# Fitting a nanobody to a DUF1285 domain

A proline on one of the target's strands is a meeting point for all three binding loops (CDRs) of the starting nanobody. The target is a DUF1285 domain-containing protein from Pseudomonadota.

Target sequence: MAIAADGTWYHEGVPIKRTELWQLFAGILRREGDSEFYLVTPVEKCRVKVVLHPLIIIDFSSSVGTDGPQLSASLNAGGCFPVSADYPLKPESRAGGAAYIELPHGLTALCSRSAWYRLVDMADEAHSIVSHGSRFFLA

Starting nanobody: QVQLVESGGGLVQAGGSLRLSCAASGSISSANFIGWYRQAPGKQRELVAAILFKSDINYADSVKGRFTLSRDNAKNTVYLQMNSLKPEDTAVYYCNVLTGGDYWGQGTQVTVSS

The predicted pose of the binder on its target:
Amino acid sequence: MAIAADGTWYHEGVPIKRTELWQLFAGILRREGDSEFYLVTPVEKCRVKVVLHPLIIIDFSSSVGTDGPQLSASLNAGGCFPVSADYPLKPESRAGGAAYIELPHGLTALCSRSAWYRLVDMADEAHSIVSHGSRFFLA
Amino acid sequence: QVQLVESGGGLVQAGGSLRLSCAASGSISSANFIGWYRQAPGKQRELVAAILFKSDINYADSVKGRFTLSRDNAKNTVYLQMNSLKPEDTAVYYCNVLTGGDYWGQGTQVTVSS
Repeated sequence: MAIAADGTWYHEGVPIKRTELWQLFAGILRREGDSEFYLVTPVEKCRVKVVLHPLIIIDFSSSVGTDGPQLSASLNAGGCFPVSADYPLKPESRAGGAAYIELPHGLTALCSRSAWYRLVDMADEAHSIVSHGSRFFLA
Repeated sequence: QVQLVESGGGLVQAGGSLRLSCAASGSISSANFIGWYRQAPGKQRELVAAILFKSDINYADSVKGRFTLSRDNAKNTVYLQMNSLKPEDTAVYYCNVLTGGDYWGQGTQVTVSS
């Protein structure tokens, strides 16, 4: 099992095109203490080769709260995560200068091309994003 | 450093209109947040309207359809057009901008009489 730089899941060199299938696998994906990725069940764990990041940010949504502007990242595997100190946005120097978010279980999600362009359009003159009371730099 | 100066507040009859202005001393076109808060006596400050991340405009439910947020980037000014005003809209209105720092104006009083 492998995850390519673009987030495509492969089984034995063949892309998994059934979205529901690889999303189910994404739900049990964990980064372990050896910094490797595994599909983890109660009875076994299977290694997954991750080329760059295991997940992809496909979109952002914004709202406002008591701490000011709030940005939420939507993932290809489903679900949303607040861009915050708990789930920080960080620059990715590989892959031509994009951003990724840190997630639970040692996972990360890299901006898709379209999500990256939207994020750059949202950034201030310092190339930063303020969300949930914290500032995150994109470069 | 950005300085914000609000204007356009005053006394108005219920059903009337006011236009608030917030003039910035520097560019605010790239700000992550540009918006208006209000605080009535004895109440917590509440969001009225905001531009988020340059383009997403949010309104409090209590003002939707009555208030319109707009901006003129060439003048570094943001506007709040307030129509169909109610006594419940009586408050001090504050401009807030997040761009490199968190900047607030001094506030402008809006009083809506019945």

All structures and binding effects described here are computed predictions rather than measurements. Numbering is sequential along each chain and follows no antibody scheme.

That proline, target Pro69, touches binder Phe33 in CDR1, Leu52 and Phe53 in CDR2, and Leu98 in CDR3. Nearby, binder Ser30, Asn32 and Lys54 hydrogen-bond to the target backbone between Asp121 and Val130. Each mutant is made from and compared with the reference, the best design so far, which is initially the starting nanobody.

## CDR1 and CDR2 against the target strands

N32L is predicted to bind far more weakly than the reference. Binder Asn32 hydrogen-bonds to the backbone of target Met122 and Val130 and rests against Ile129 and Val130. Leucine is similar in size, but its side chain cannot form hydrogen bonds. That is a plausible cause, although the mutant has no reliable bound structure to inspect.

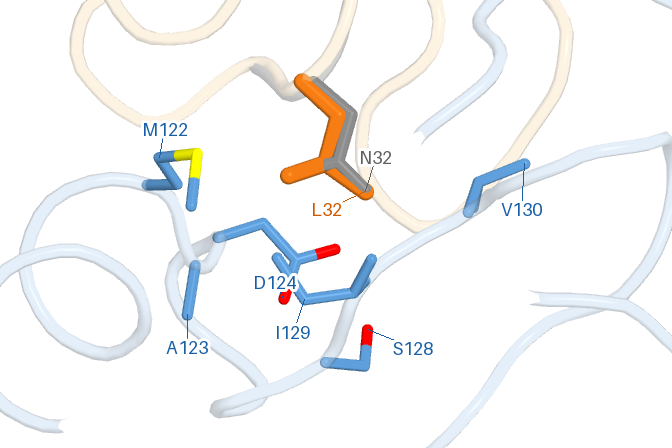
N32L is laid onto the reference pose near target Met122, Ile129 and Val130, with the old side chain gray, the new one orange and target residues blue. These views use one predicted model apiece and draw its polar contacts as dashes; the text follows the consensus of the predictions, so the two can differ.

L52I/D102S outperforms the reference in silico and takes its place. Binder Ile52 covers the same target residues as leucine did: Ser62, Ser63, Val64 and Pro69. Binder position 102 has no stable target contact before or after, while binder Phe33 gains target Gly68. The branching of isoleucine may suit this surface, but neither mutation can be credited alone.

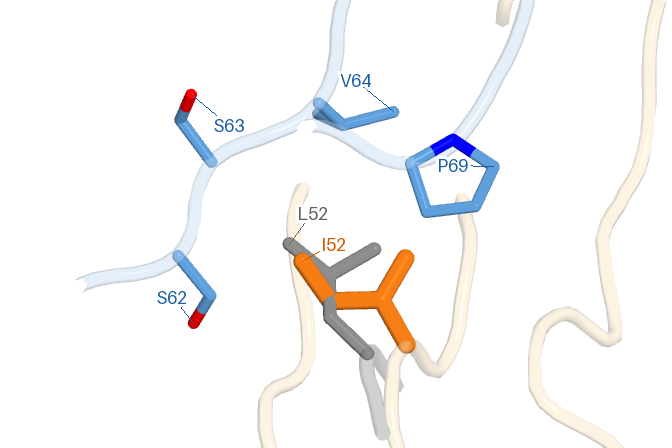
L52I is shown beside target Ser62, Ser63, Val64 and Pro69.

With N32S/F33Y, predicted binding is much weaker. Binder Ser32 loses the asparagine's backbone hydrogen bonds and only grazes target Asp124 and Val130, while binder Tyr33 adds target Val64 to its contacts with Gly68 and Pro69. Neighbors shift too, with binder Phe53 trading target Ile129 for Gln70. Serine may be too short for this position, though the tyrosine could share the blame.

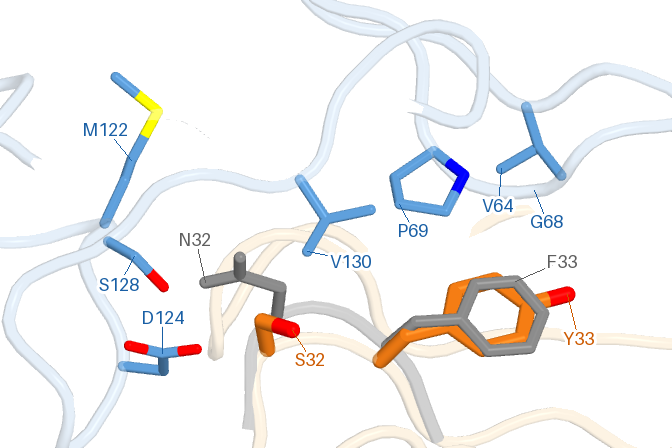
N32S/F33Y appears with target Val64, Gly68, Pro69, Met122, Asp124 and Val130.

N32D underperforms in silico. Binder Asp32 gains a salt bridge to target Arg135, but loses the backbone hydrogen bonds and sits near the like charge of target Asp124. Binder Ser30, Phe33 and Leu98 also lose packing. Aspartate resembles asparagine in shape but lacks its hydrogen-bond donor, and the salt bridge apparently cannot compensate.

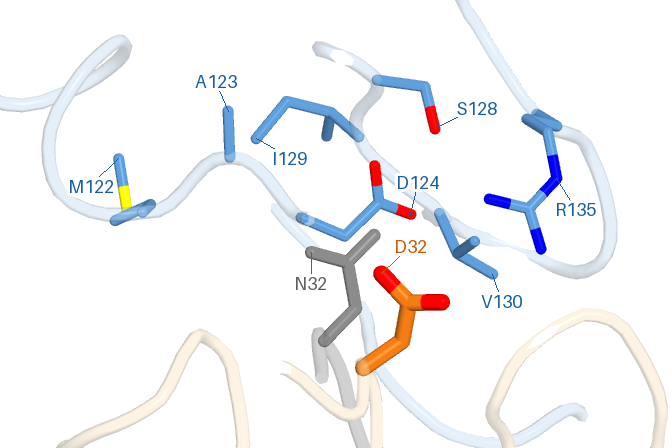
N32D is shown among target Met122, Asp124, Val130 and Arg135.

The I52T/D56Q mutant is predicted to bind far more weakly. In the reference, binder Ile52 lies against the target strands and binder Asp56 hydrogen-bonds to target Ser62. Smaller, more polar threonine may cover that surface poorly, but the mutant cannot be placed with confidence, and the mutations' effects remain entangled.

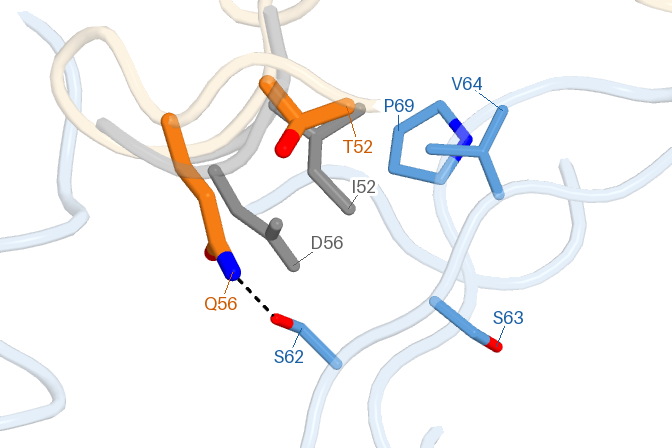
I52T/D56Q is drawn with target Ser62, Ser63, Val64 and Pro69.

I52P/F53M also underperforms by a wide margin in silico, and its position on the target is uncertain. Next to Ile52, binder Phe53 normally fits among target Ser62, Pro69, Leu71, Met122 and Ile129. Proline restricts the backbone and methionine removes the aromatic ring, so either could disrupt CDR2 packing.

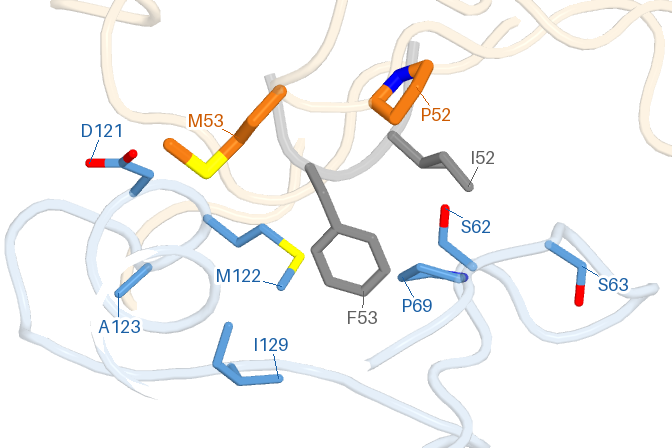
I52P/F53M is laid onto the reference pose near target Ser62, Pro69, Met122 and Ile129.

F53Y is predicted to bind more tightly and joins L52I/D102S in the reference. Binder Tyr53 keeps the phenylalanine's packing partners, adds target Gln70 and hydrogen-bonds to the backbone of target Val130. A hydroxyl in a mostly hydrophobic pocket can be costly if left unpaired. Here it seems to find a partner while the ring keeps its place.

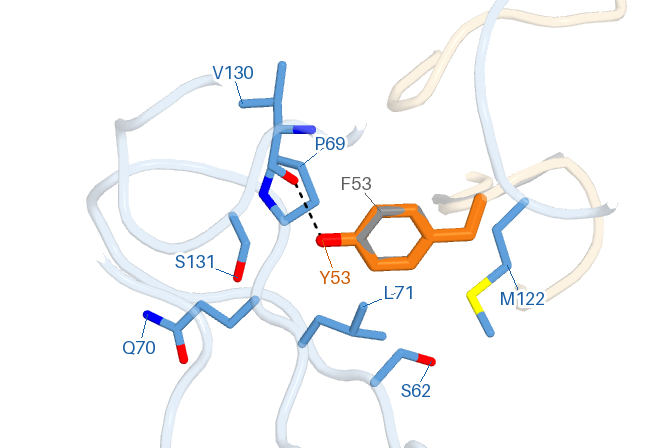
F53Y is shown with target Pro69, Gln70, Leu71, Met122 and Val130.

## The polar contacts around the pocket

S30T/K54E underperforms severely in silico. Binder Thr30 preserves the serine's packing against target Asp124 and its hydrogen bond to the Glu125 backbone. Binder Lys54, however, bonds to the backbone of target Asp121 and Ala123, whereas Glu54 only brushes this stretch. Carbonyl oxygens at the end of a helix generally welcome positive charge, so the charge reversal is the likelier cause, although it is not tested alone.

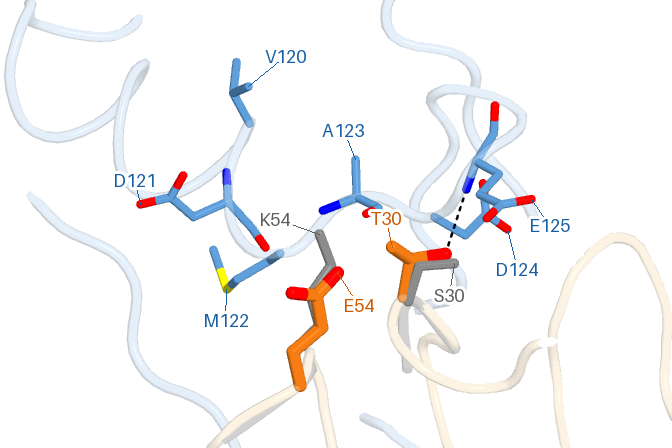
S30T/K54E appears beside the target stretch from Val120 to Glu125.

D56E leaves predicted binding about the same, and the reference keeps Asp56. Either acidic binder side chain hydrogen-bonds to target Ser62, suggesting that this contact tolerates a little extra length.

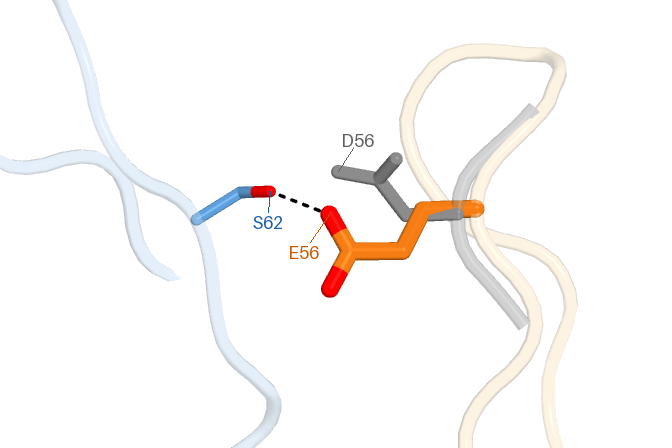
D56E is shown next to target Ser62.

## CDR3 near Val130 and the target's acidic loop

L98I outperforms the reference in silico and is carried forward. Binder Leu98 touches target Pro69, whereas Ile98 lies against target Val130. The side chains are isomers, so the gain probably comes from shape: branching closer to the backbone may place hydrophobic surface where it fits better.

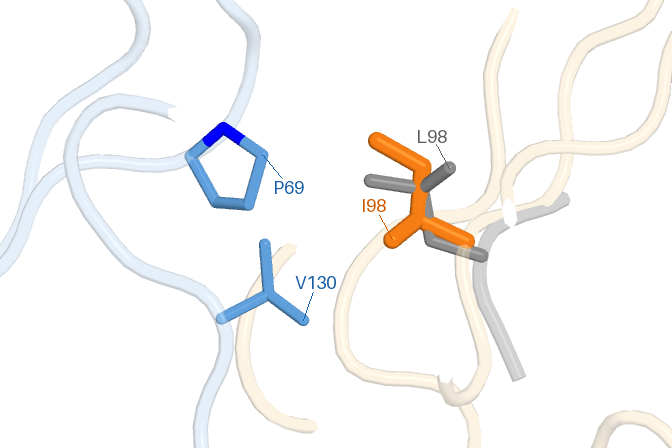
L98I is drawn with target Pro69 and Val130.

T99N makes no clear difference to predicted binding and is not kept. Binder Thr99 only skims target Asp124, and Asn99 is similarly loose against Asp124 and Glu125. An added hydrogen bond from binder Ser30 to target Glu125 brings no evident benefit.

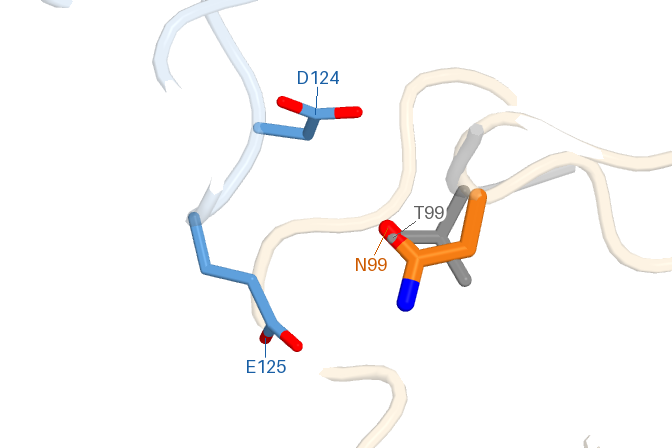
T99N appears near target Asp124 and Glu125.

T99K likewise runs level with the reference in silico, so threonine stays. Binder Lys99 replaces a glancing contact with packing and a salt bridge to target Glu125. The cost of ordering a flexible lysine and stripping water from the charges may cancel the attraction.

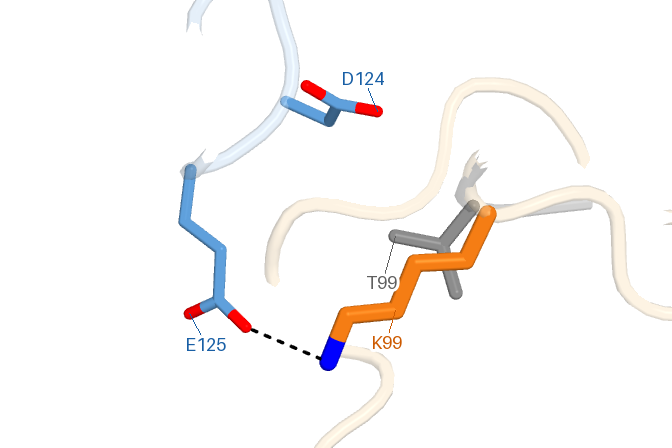
T99K is shown beside target Asp124 and Glu125.

## The pocket and its surrounding loops

Y53M is predicted to bind more weakly. Binder Met53 still touches target Pro69, Met122 and Ile129, but gives up Ser62, Gln70, Leu71 and the hydrogen bond to Val130. Binder Ile52 and Lys54 lose some packing as well. Hydrophobicity alone seems insufficient here, and the rigid ring may help seat its neighbors.

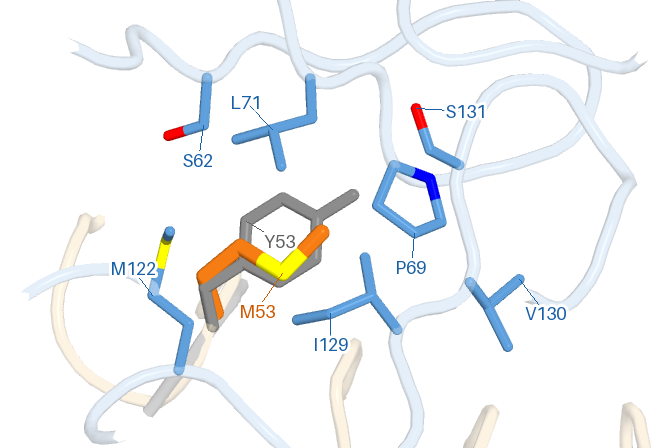
Y53M is drawn among target Ser62, Pro69, Leu71, Met122, Ile129 and Val130.

For G100F, computed binding is essentially unchanged, and glycine is retained. The backbone of binder Gly100 hydrogen-bonds to target Asp124. Phe100 instead rests on target Ala126, while its backbone and that of binder Thr99 bond to target Arg135. This looks like an even exchange.

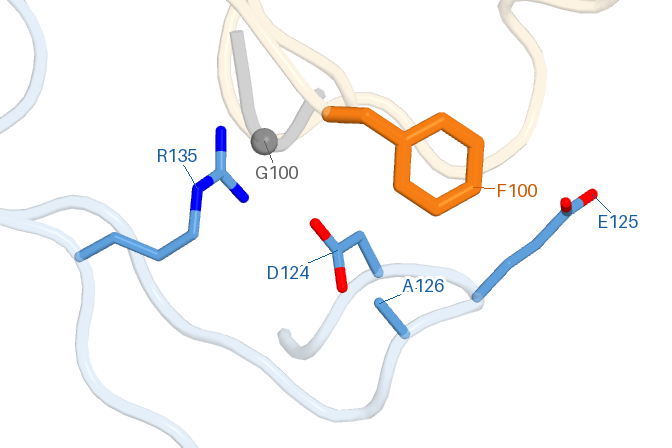
G100F appears with target Asp124, Glu125, Ala126 and Arg135.

Y53H/G100L underperforms heavily in silico. Binder His53 keeps the bond to target Val130 and adds one to Ser62, but loses packing against Gln70 and Ile129. The binder backbone at position 100 switches from target Asp124 to Arg135, and binder Asn32 trades its bond to target Met122 for one to Asp124. Since G100F tolerates a similar switch, suspicion falls on the smaller, more polar histidine, though leucine is not cleared.

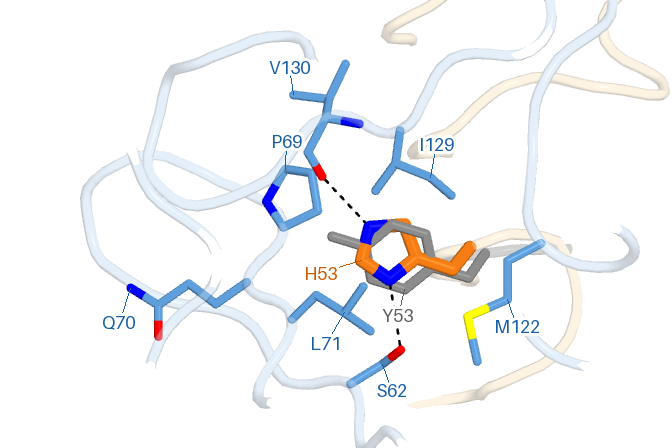
Y53H is shown with target Ser62, Gln70, Met122, Ile129 and Val130.

Much weaker binding is predicted for N32Y/G100R. Binder Tyr32 touches target Pro69 and Val130 without the asparagine's backbone bonds, and binder Arg100 finds no lasting partner. Binder Ser30 loses its hold on target Asp124 and Glu125, although binder Asp56 gains a salt bridge to target Arg118. The result fits the other replacements of Asn32, but the arginine may contribute.

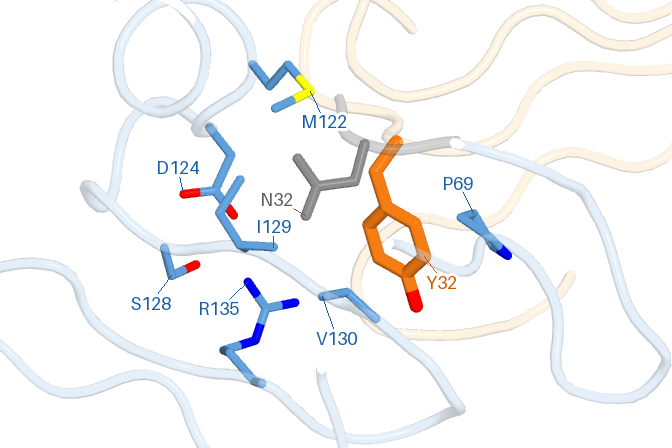
N32Y is drawn near target Pro69, Met122, Asp124 and Val130.

S30H performs about as well as the reference in silico and is not adopted. Binder His30 lies against target Asp124 and Glu125 but lacks the serine's bond to the Glu125 backbone. Added packing may offset that loss.

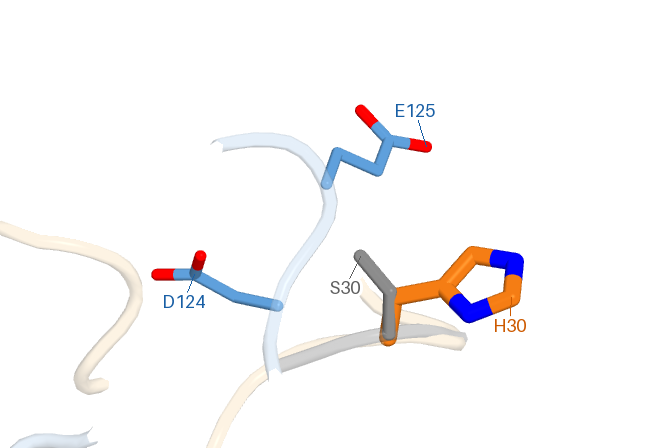
S30H appears beside target Asp124 and Glu125.

## The whole interface

The best design overall carries L52I/F53Y/L98I/D102S. It is predicted to bind far more tightly than the starting nanobody, with a confidently modelled interface.

Final nanobody: QVQLVESGGGLVQAGGSLRLSCAASGSISSANFIGWYRQAPGKQRELVAAIIYKSDINYADSVKGRFTLSRDNAKNTVYLQMNSLKPEDTAVYYCNVITGGSYWGQGTQVTVSS

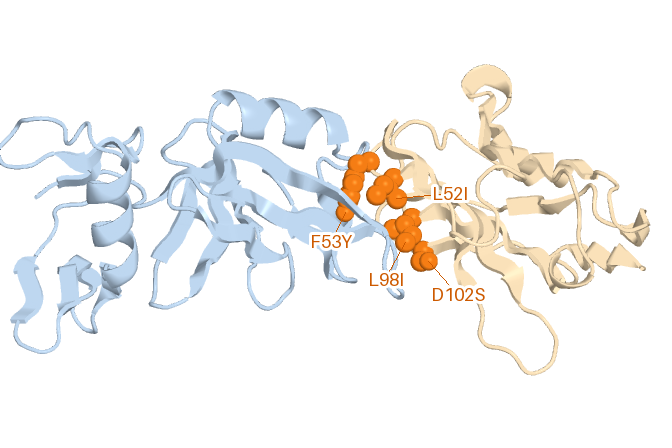
The final complex is shown with the target pale blue, the binder pale orange and the side chains of L52I/F53Y/L98I/D102S as orange spheres.

The predictions favor a binder that combines close hydrophobic packing with hydrogen bonds to the target backbone. Tyrosine at binder position 53 does both, filling the pocket by target Pro69, Leu71, Met122 and Ile129 while bonding to Val130. At binder position 32 they favor asparagine, as every mutant replacing it fares worse. Lysine at 54 appears suited to the end of the target helix, and isoleucine at 52 to the strands, though both inferences rest on paired mutations. Isoleucine at 98 is preferred to leucine and sits against target Val130.

Binder positions 30, 56, 99 and 100 tolerate the single mutations tried, without predicted gain. The predictions argue against removing the amide at 32, replacing the tyrosine ring at 53 and, less certainly, putting proline or threonine at 52 or an acid at 54. No mutant that adds a salt bridge improves computed binding, so keeping the central backbone hydrogen bonds and refining the packing around them looks the more promising course.